The target is a type II toxin-antitoxin system RelE/ParE family toxin from an Acidimicrobiia bacterium.

Target sequence: MMPRRRDRVAPPPRKGGWDCRYASNAAANSWGQFGASVPNNIRSAWELITADPRNRSKRQHPLRGRFATATVNGIQLPQWQYEVTGGGRIWYCIDDDKKTIWVTAVHPGHPKATE

Starting binder sequence: RRPLTFEERYEEVKQEAFEAQHEALQALPNNPEVKRIKRELAAIFEAPPTRENLERLAEHRDRLREILREAAQ

A model of the two together, with the target as the first chain:
């Protein structure tokens, strides 16, 4: 589908950068809700993850144990975490074959969130 | 190697508590104690890294791990 007049301009990936997609409808919904509450933080997270998904920092590292991998489209992939806020986190898988980051979960950090 | 700084230890325990919470919610999504701990951790995750909060994170982490062990029996 060709872009149309008044569409939001989608920035291209940076040179050497990764595509970023949702692994599930649940991840897409959570990304939208969390991103609306912290748009600058989630934009920064997106930029850093897509630029170097294997960067290690205070905010970005591989998950361990039972969370170290997740299945995306039938393929077991390495899973990482990016800390967006003090309590908010993005979990994502790295798909080298497709040069794609699959967002598997978005955990919002709401201090008074109800069940 | 060097002992962890307070900040490094705080981030380590915070991550452990977060992971235990995620495991517990997956295994026991309707457990009322897990739900209560989730609510309490959400507030602590957004709070400053104080020694009191480090102790609370560690206590919740340990309790969630205990709940998970009990559920696996």
């Amino acid at each position: 589908m060709m872009p149309r007049r008044r569409d939001r301009v989608a920035p291209p990936p940076r040179k050497g950068g990764w595509d970023c997609r949702y692994a599930s409808n649940a991840a897409a919904n959570s990304w939208g809700q969390f991103g609306a509450s912290v748009p600058n933080n989630i934009r920064s997270a997106w930029e850093l993850i897509t630029a170097d998904p294997r960067n290690r920092s205070k905010r970005q590292h591989p998950l361990r144990g039972r969370f170290a991998t997740a299945t995306v489209n039938g393929i077991q992939l390495p899973q990482w975490q990016y800390e967006v806020t003090g309590g908010g986190r993005i979990w994502y898988c790295i798909d080298d074959d497709k040069k794609t980051i699959w967002v598997t979960a978005v955990h919002p950090g709401h201090p008074k969130a109800t069940e | 190697r060097r002992p962890l700084t307070f900040e490094e230890r705080y981030e380590e325990v915070k991550q452990e508590a977060f992971e235990a919470q995620h495991e517990a919610l997956q295994a026991l999504p309707n457990n009322p104690e897990v739900k209560r701990i989730k609510r309490e951790l959400a507030a602590i995750f957004e709070a400053p890294p104080t020694r009191e909060n480090l102790e609370r994170l560690a206590e919740h982490r340990d309790r969630l791990r205990e709940i998970l062990r009990e559920a696996a029996q």

All structures and binding changes here come from a model's prediction of each variant's interface, not from measurement.

## Candidate 1: F18Y and F45L

Is the binder with F18Y and F45L predicted to improve on the starting sequence?

Prediction: No, it is a step backward. The mutations add a hydroxyl to a ring on helix 1 and remove a ring from helix 2. Neither binder docks reliably, so contacts cannot explain the decline. The start remains the parent sequence.

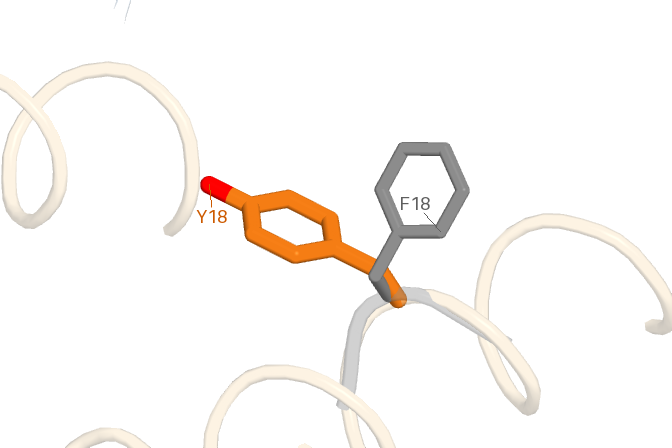
F18Y, with the old binder laid onto the new pose, the old side chain gray, the new one orange and no target residue (blue in close-ups) near enough to draw. These views use one predicted model apiece and draw its polar contacts as dashes; some don't hold up in repeat predictions, and the text doesn't count them.

## Candidate 2: F18N and H22L

Do F18N and H22L enhance modelled binding?

Prediction: No, they reduce it. Helix 1 trades two rings for a small amide and an aliphatic side chain. Placement on the target stays uncertain, leaving no structural explanation, and both mutations are dropped.

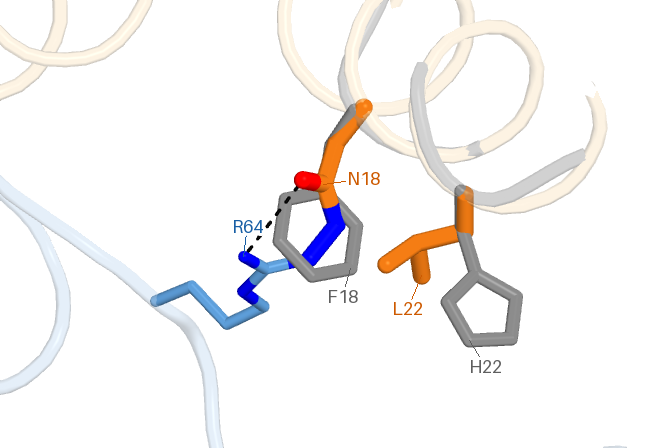
F18N and H22L near target R64, with the old binder laid onto the new pose.

## Candidate 3: K38Y

What happens to predicted binding when the binder carries K38Y?

Prediction: It probably improves greatly. The binder now settles into a definite position, with Y38 on helix 2 lying against target loop residues G109, H110 and P111 and hydrogen bonding to the H110 backbone. A flat ring with a polar tip plausibly suits this glycine and proline surface better than a flexible, charged lysine. This becomes the parent sequence.

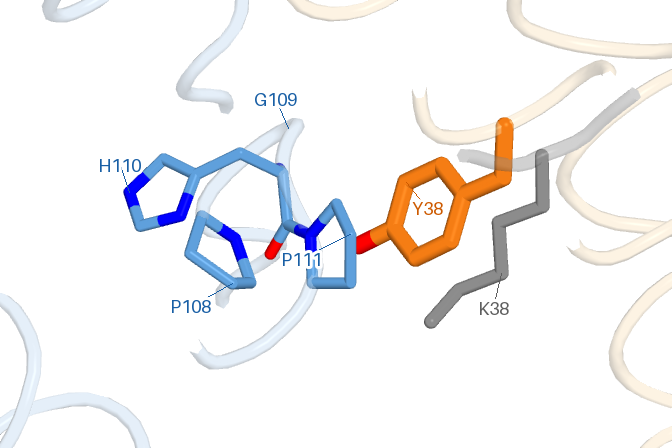
K38Y beside target P108, G109, H110 and P111.

## Candidate 4: E19M

Is the E19M variant expected to improve on the parent sequence?

Prediction: No, it is a large step backward. On helix 1, E19 touches target F67, whereas M19 reaches both F67 and W91. Methionine usually suits aromatic neighbors, so the contacts do not account for the loss. The parent sequence keeps E19.

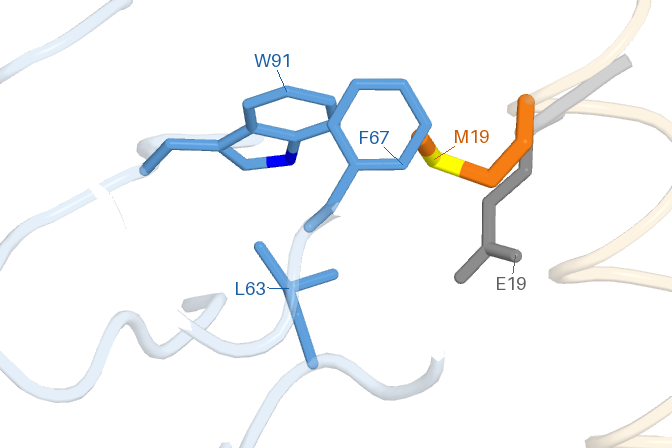
E19M with target L63, F67 and W91.

## Candidate 5: E19Q and A42G

Do E19Q and A42G strengthen predicted binding?

Prediction: No, they weaken it sharply, and the docking becomes uncertain. E19Q neutralizes the side chain beside target F67, while A42G removes the helix 2 methyl group resting on target H110. Glycine may also loosen the helix, but either mutation could be responsible. Neither is kept.

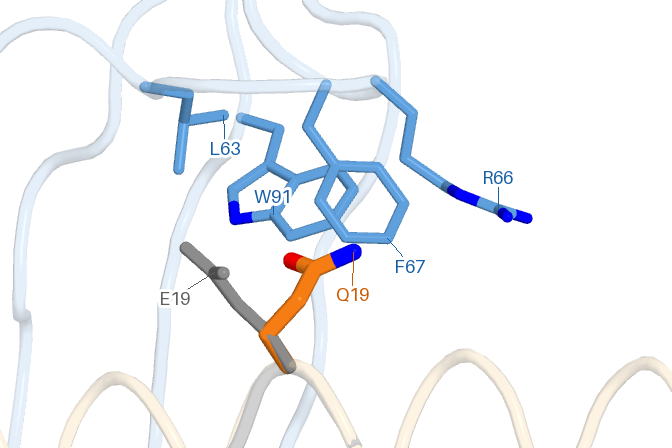
E19Q near target L63, R66, F67 and W91, with the variant laid onto the parent's pose.

## Candidate 6: F18A

How does modelled binding respond to F18A?

Prediction: It probably deteriorates severely. F18 on helix 1 lies against R89, W91 and H107 on the target's strands, and with alanine there the model cannot place the binder reliably. The ring appears to be an anchor, covering flat side chains that a methyl group cannot span. F18 stays.

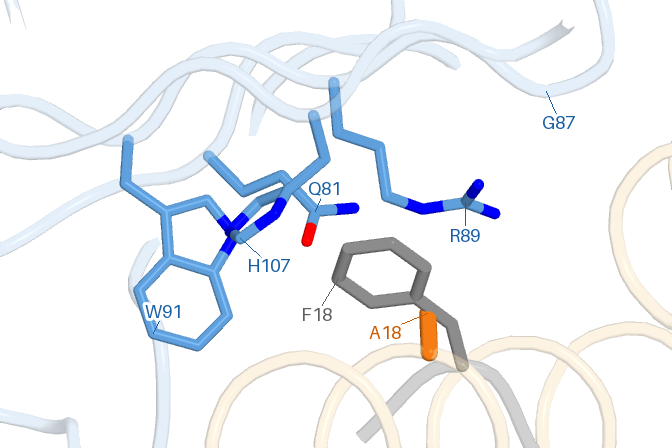
F18A with target Q81, G87, R89, W91 and H107.

## Candidate 7: E11R and N30G

Are E11R and N30G predicted to improve on the parent sequence?

Prediction: Yes, they are an improvement. E11 on helix 1 forms a salt bridge with target K58 but sits near the negative E83. R11 still touches K58, now as a like charge, so one repulsion replaces another and the bridge is lost. Binder loop position 30 makes no lasting target contact before or after. The contacts leave the gain unexplained, and both mutations enter the parent sequence.

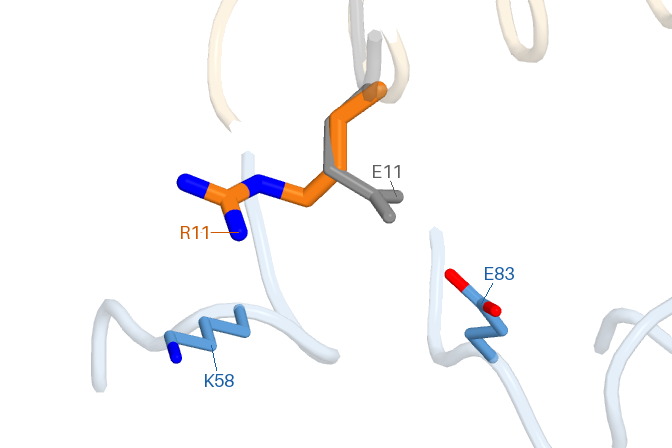
E11R with target K58 and E83.

## Candidate 8: R39N and E46K

Do R39N and E46K enhance computed binding?

Prediction: No, they greatly reduce it, leaving no dependable arrangement. On the parent's helix 2, R39 leans on target P111, and E46 hydrogen bonds to the backbone of target G86 and G87. Lysine cannot accept hydrogen bonds as a carboxylate does, a plausible cause, though R39N may contribute. Both are discarded.

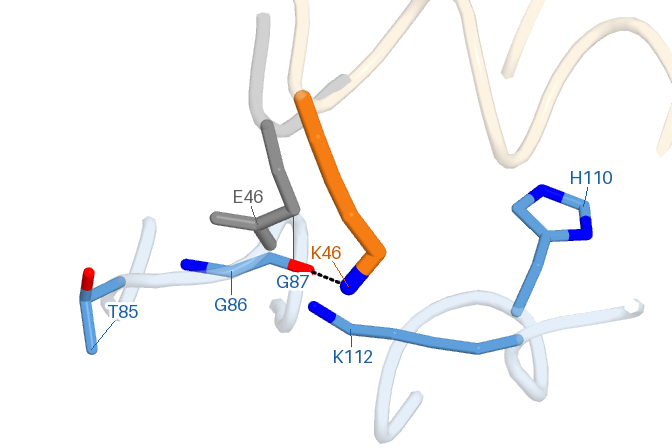
E46K with target T85, G86, G87, H110 and K112.

## Candidate 9: E19M and F45Y

What happens to expected binding with E19M and F45Y?

Prediction: It probably improves. Where E19 touches only target F67, M19 nestles among L63, F67 and W91, a hydrophobic patch. Y45 keeps the contact F45 makes with target G87. Binder Q15 also gains a contact with target H61 and a hydrogen bond to R89.

E19M fares badly in candidate 4, so its effect may depend on F45Y or on the inherited E11R and N30G. Neither new mutation earns the credit alone, and both join the parent sequence.

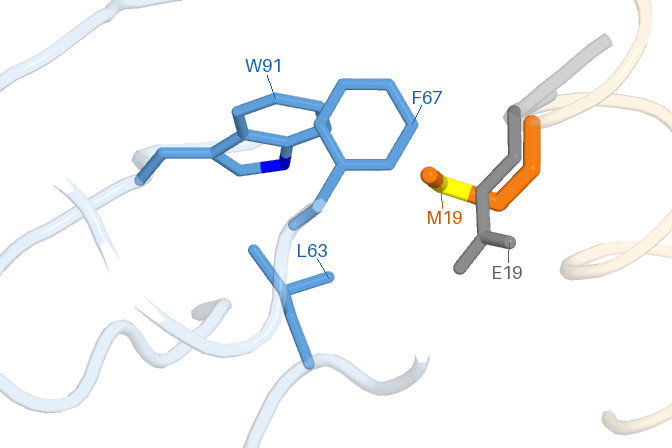
E19M among target L63, F67 and W91.

## Candidate 10: K14A and Q15M

Is the variant with K14A and Q15M a predicted improvement on the parent sequence?

Prediction: No, it is far worse. On helix 1, K14 forms a salt bridge with target E83 and a hydrogen bond to the G86 backbone, despite the like charge of R89 nearby. Q15 touches target H61 and hydrogen bonds to Q81 and R89. The nonpolar replacements cannot supply these bonds, which may be why the binder shifts, with both contacting target P11 and M15 also reaching target R43. The parent sequence stands.

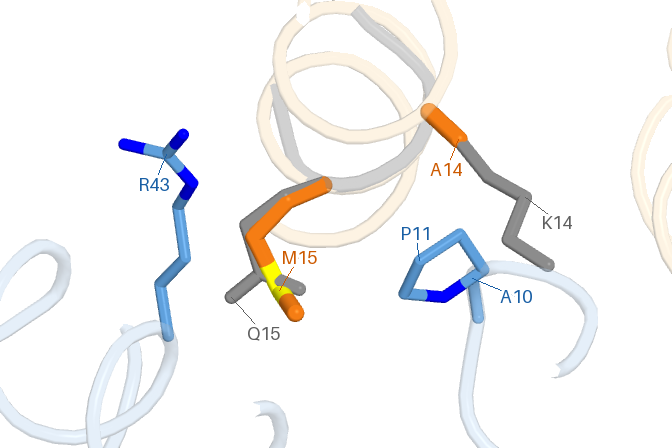
Q15M and K14A near target A10, P11 and R43, with the old binder laid onto the new pose.

## Candidate 11: Q15R and F18M

Do Q15R and F18M enhance predicted binding?

Prediction: No, they reduce it drastically, and the binder loses its defined position. Q15R puts a positive charge where glutamine bonds to target R89, and F18M removes the ring lying against target R89, W91 and H107. Either could be damaging, and neither is retained.

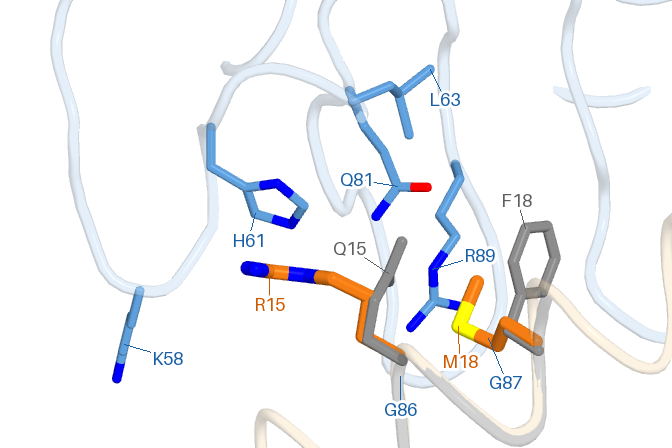
F18M and Q15R near target K58, H61, L63, Q81, G86, G87 and R89, with the variant laid onto the parent's pose.

## Candidate 12: R39I

What does R39I do to modelled binding?

Prediction: It probably stays level. R39 rests against target P111, while the shorter, uncharged I39 only grazes it. This suggests that neither the charge nor the full contact matters much. With no gain, the parent sequence keeps R39.

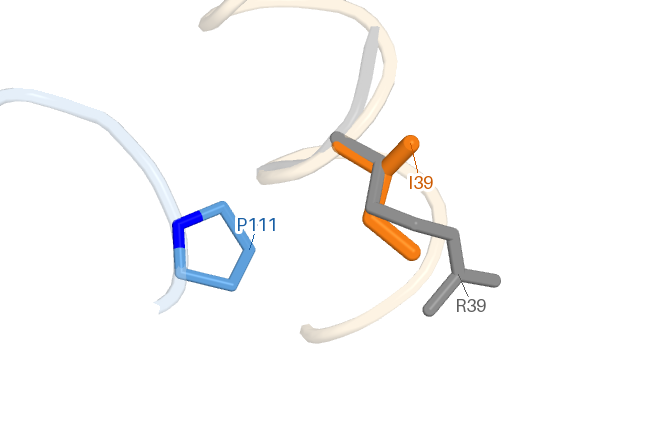
R39I beside target P111.

## Candidate 13: E46D

Is E46D predicted to be an advance on the parent sequence?

Prediction: No, it is a major setback, with no trustworthy docking. Aspartate keeps the negative charge but is one carbon shorter. E46 therefore seems to need its full reach to hydrogen bond with the backbone of target G86 and G87, and it is retained.

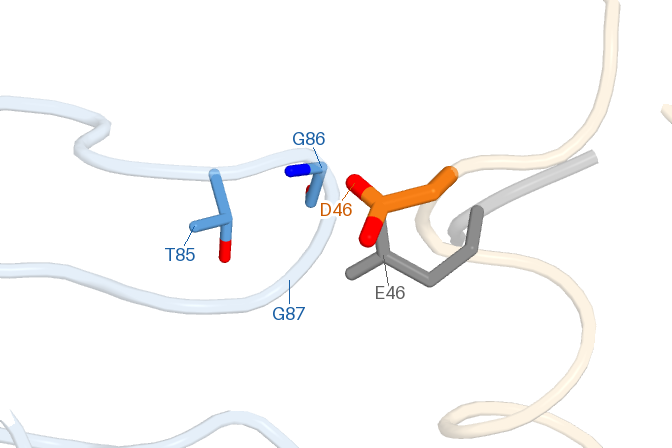
E46D near target T85, G86 and G87, with the variant laid onto the parent's pose.

## Candidate 14: E23D and A42M

Do E23D and A42M increase expected binding?

Prediction: No, they lower it steeply, and the complex becomes ill defined. E23 on helix 1 forms a salt bridge with target R66 and touches F67, which aspartate may be too short to do. Methionine may crowd target H110 where A42 fits. The effects cannot be separated, and both mutations are dropped.

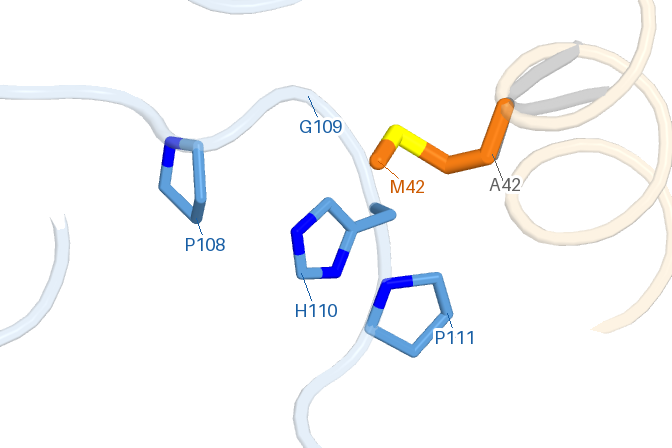
A42M near target P108, G109, H110 and P111, with the variant laid onto the parent's pose.

## Candidate 15: K14M and R39K

What happens to predicted binding with K14M and R39K?

Prediction: It probably falls a long way, and the binder's placement is unresolved. Methionine lacks the amine that links K14 to target E83 and G86. R39K is a conservative change beside target P111, at a position that tolerates isoleucine, so K14M is the likelier cause, though it is not tested alone. Neither is carried forward.

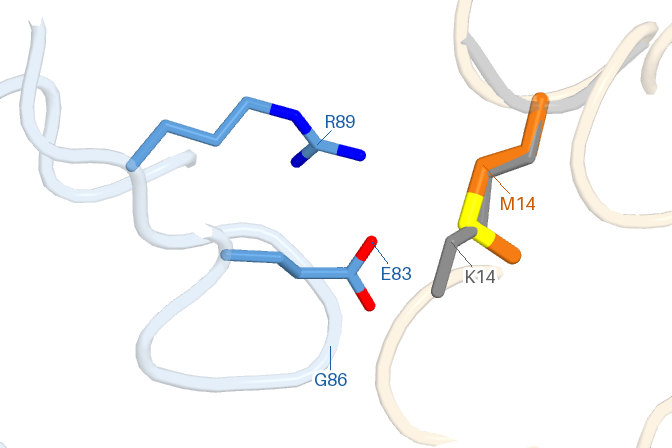
K14M near target E83, G86 and R89, with the variant laid onto the parent's pose.

## Candidate 16: Y45D

Is the Y45D variant expected to surpass the parent sequence?

Prediction: No, it falls far behind and no longer docks convincingly. Y45 lies against target G87, where the absence of a side chain lets a ring approach the backbone. Aspartate probably covers too little of that surface, and it adds a charge next to the binder's own E46. Y45 stays.

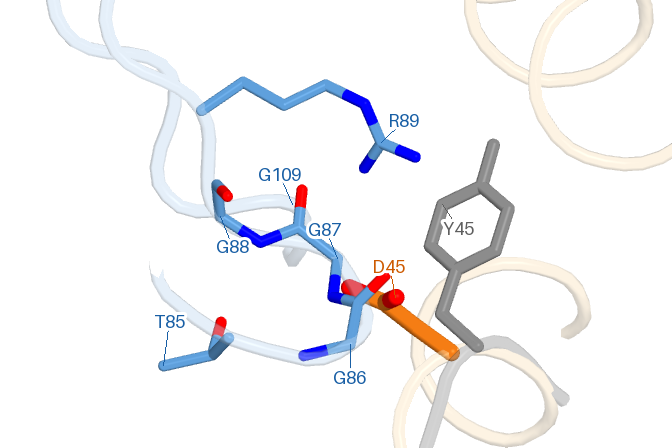
Y45D near target T85, G86, G87, G88, R89 and G109, with the variant laid onto the parent's pose.

## Candidate 17: Q15R

Does Q15R alone enhance modelled binding?

Prediction: No, it reduces it heavily, with no settled binding position. The Q15 amide can both donate and accept hydrogen bonds, suiting target Q81 and R89. Arginine only donates, is bulkier beside target H61 and probably repels R89. This mutation could by itself explain candidate 11, and Q15 is kept.

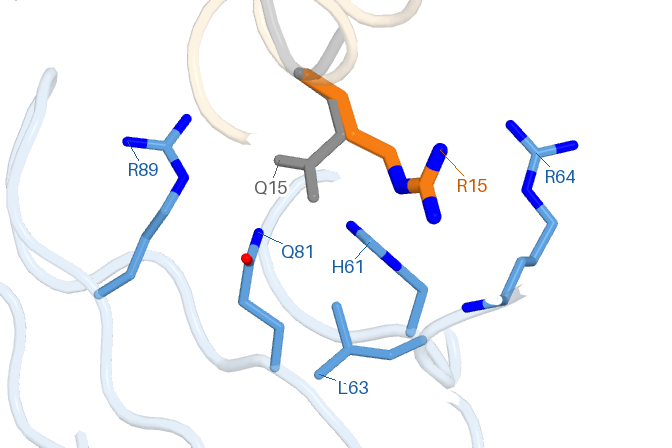
Q15R near target H61, L63, R64, Q81 and R89, with the variant laid onto the parent's pose.

## Candidate 18: E23R and E46N

How does computed binding change with E23R and E46N?

Prediction: It probably worsens dramatically, and the docking is again unreliable. E23R turns the salt bridge partner of target R66 into a like charge. E46N offers a shorter, neutral group to the target's G86 and G87 backbone. Both helices may lose a hold, and the parent sequence is unchanged.

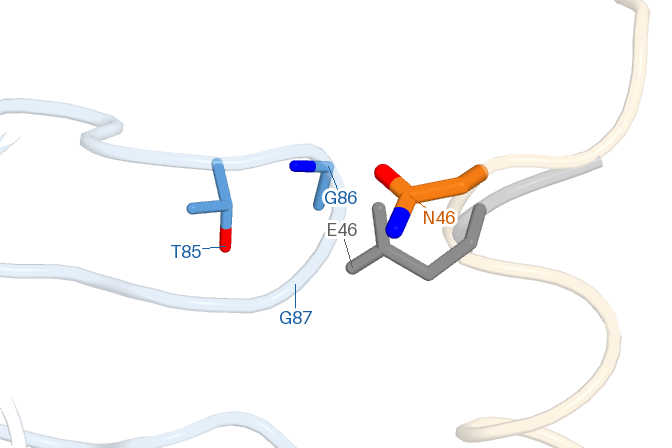
E46N near target T85, G86 and G87, with the variant laid onto the parent's pose.

## Candidate 19: R39G and E46T

Are R39G and E46T predicted to better the parent sequence?

Prediction: No, they are a large step backward, and the model finds no firm placement. Glycine removes the side chain touching target P111 and may destabilize helix 2. Threonine is probably too short to reach target G86 and G87, consistent with every other replacement of E46. Neither is adopted.

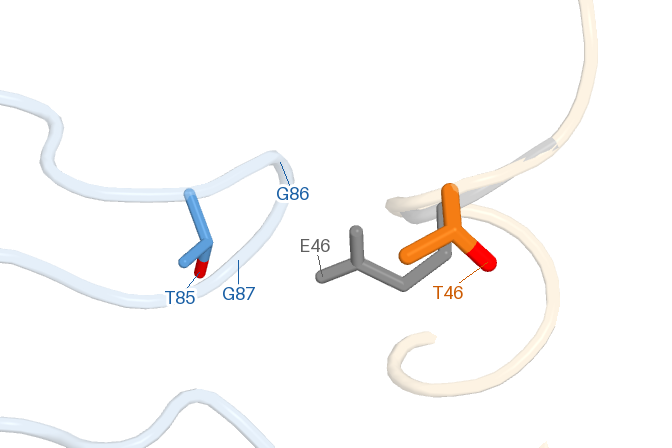
E46T near target T85, G86 and G87, with the variant laid onto the parent's pose.

## What the predictions favor

The best design is candidate 9, carrying E11R, E19M, N30G, K38Y and F45Y. It is predicted to bind far better than the start, through a confidently modelled interface.

Final binder sequence: RRPLTFEERYREVKQEAFMAQHEALQALPGNPEVKRIYRELAAIYEAPPTRENLERLAEHRDRLREILREAAQ

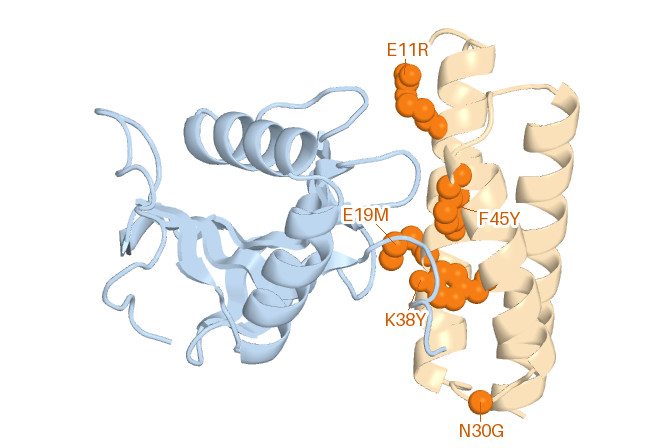
The final complex, with the target pale blue, the binder pale orange and side chains that differ from the start as orange spheres.

On binder helix 1, the predictions favor an aromatic ring at 18 against target R89, W91 and H107, with M19 and H22 covering F67 and W91, although methionine succeeds only alongside other mutations. Polar partners surround this core: a neutral amide at 15 for target Q81 and R89 and, on evidence from paired mutations, lysine at 14 for E83 and glutamate at 23 for R66. The case for R11 and G30 individually remains open.

On helix 2, they favor tyrosine at 38 against target G109 to P111, the clearest single gain, along with a ring at 45 over G87 and a full-length glutamate at 46 for the G86 and G87 backbone. Alanine at 42 appears to suit target H110, while position 39 accepts arginine or isoleucine.

The changes to avoid are stripping the ring from 18 or 45, placing arginine at 15 and shortening E46, even with its charge preserved.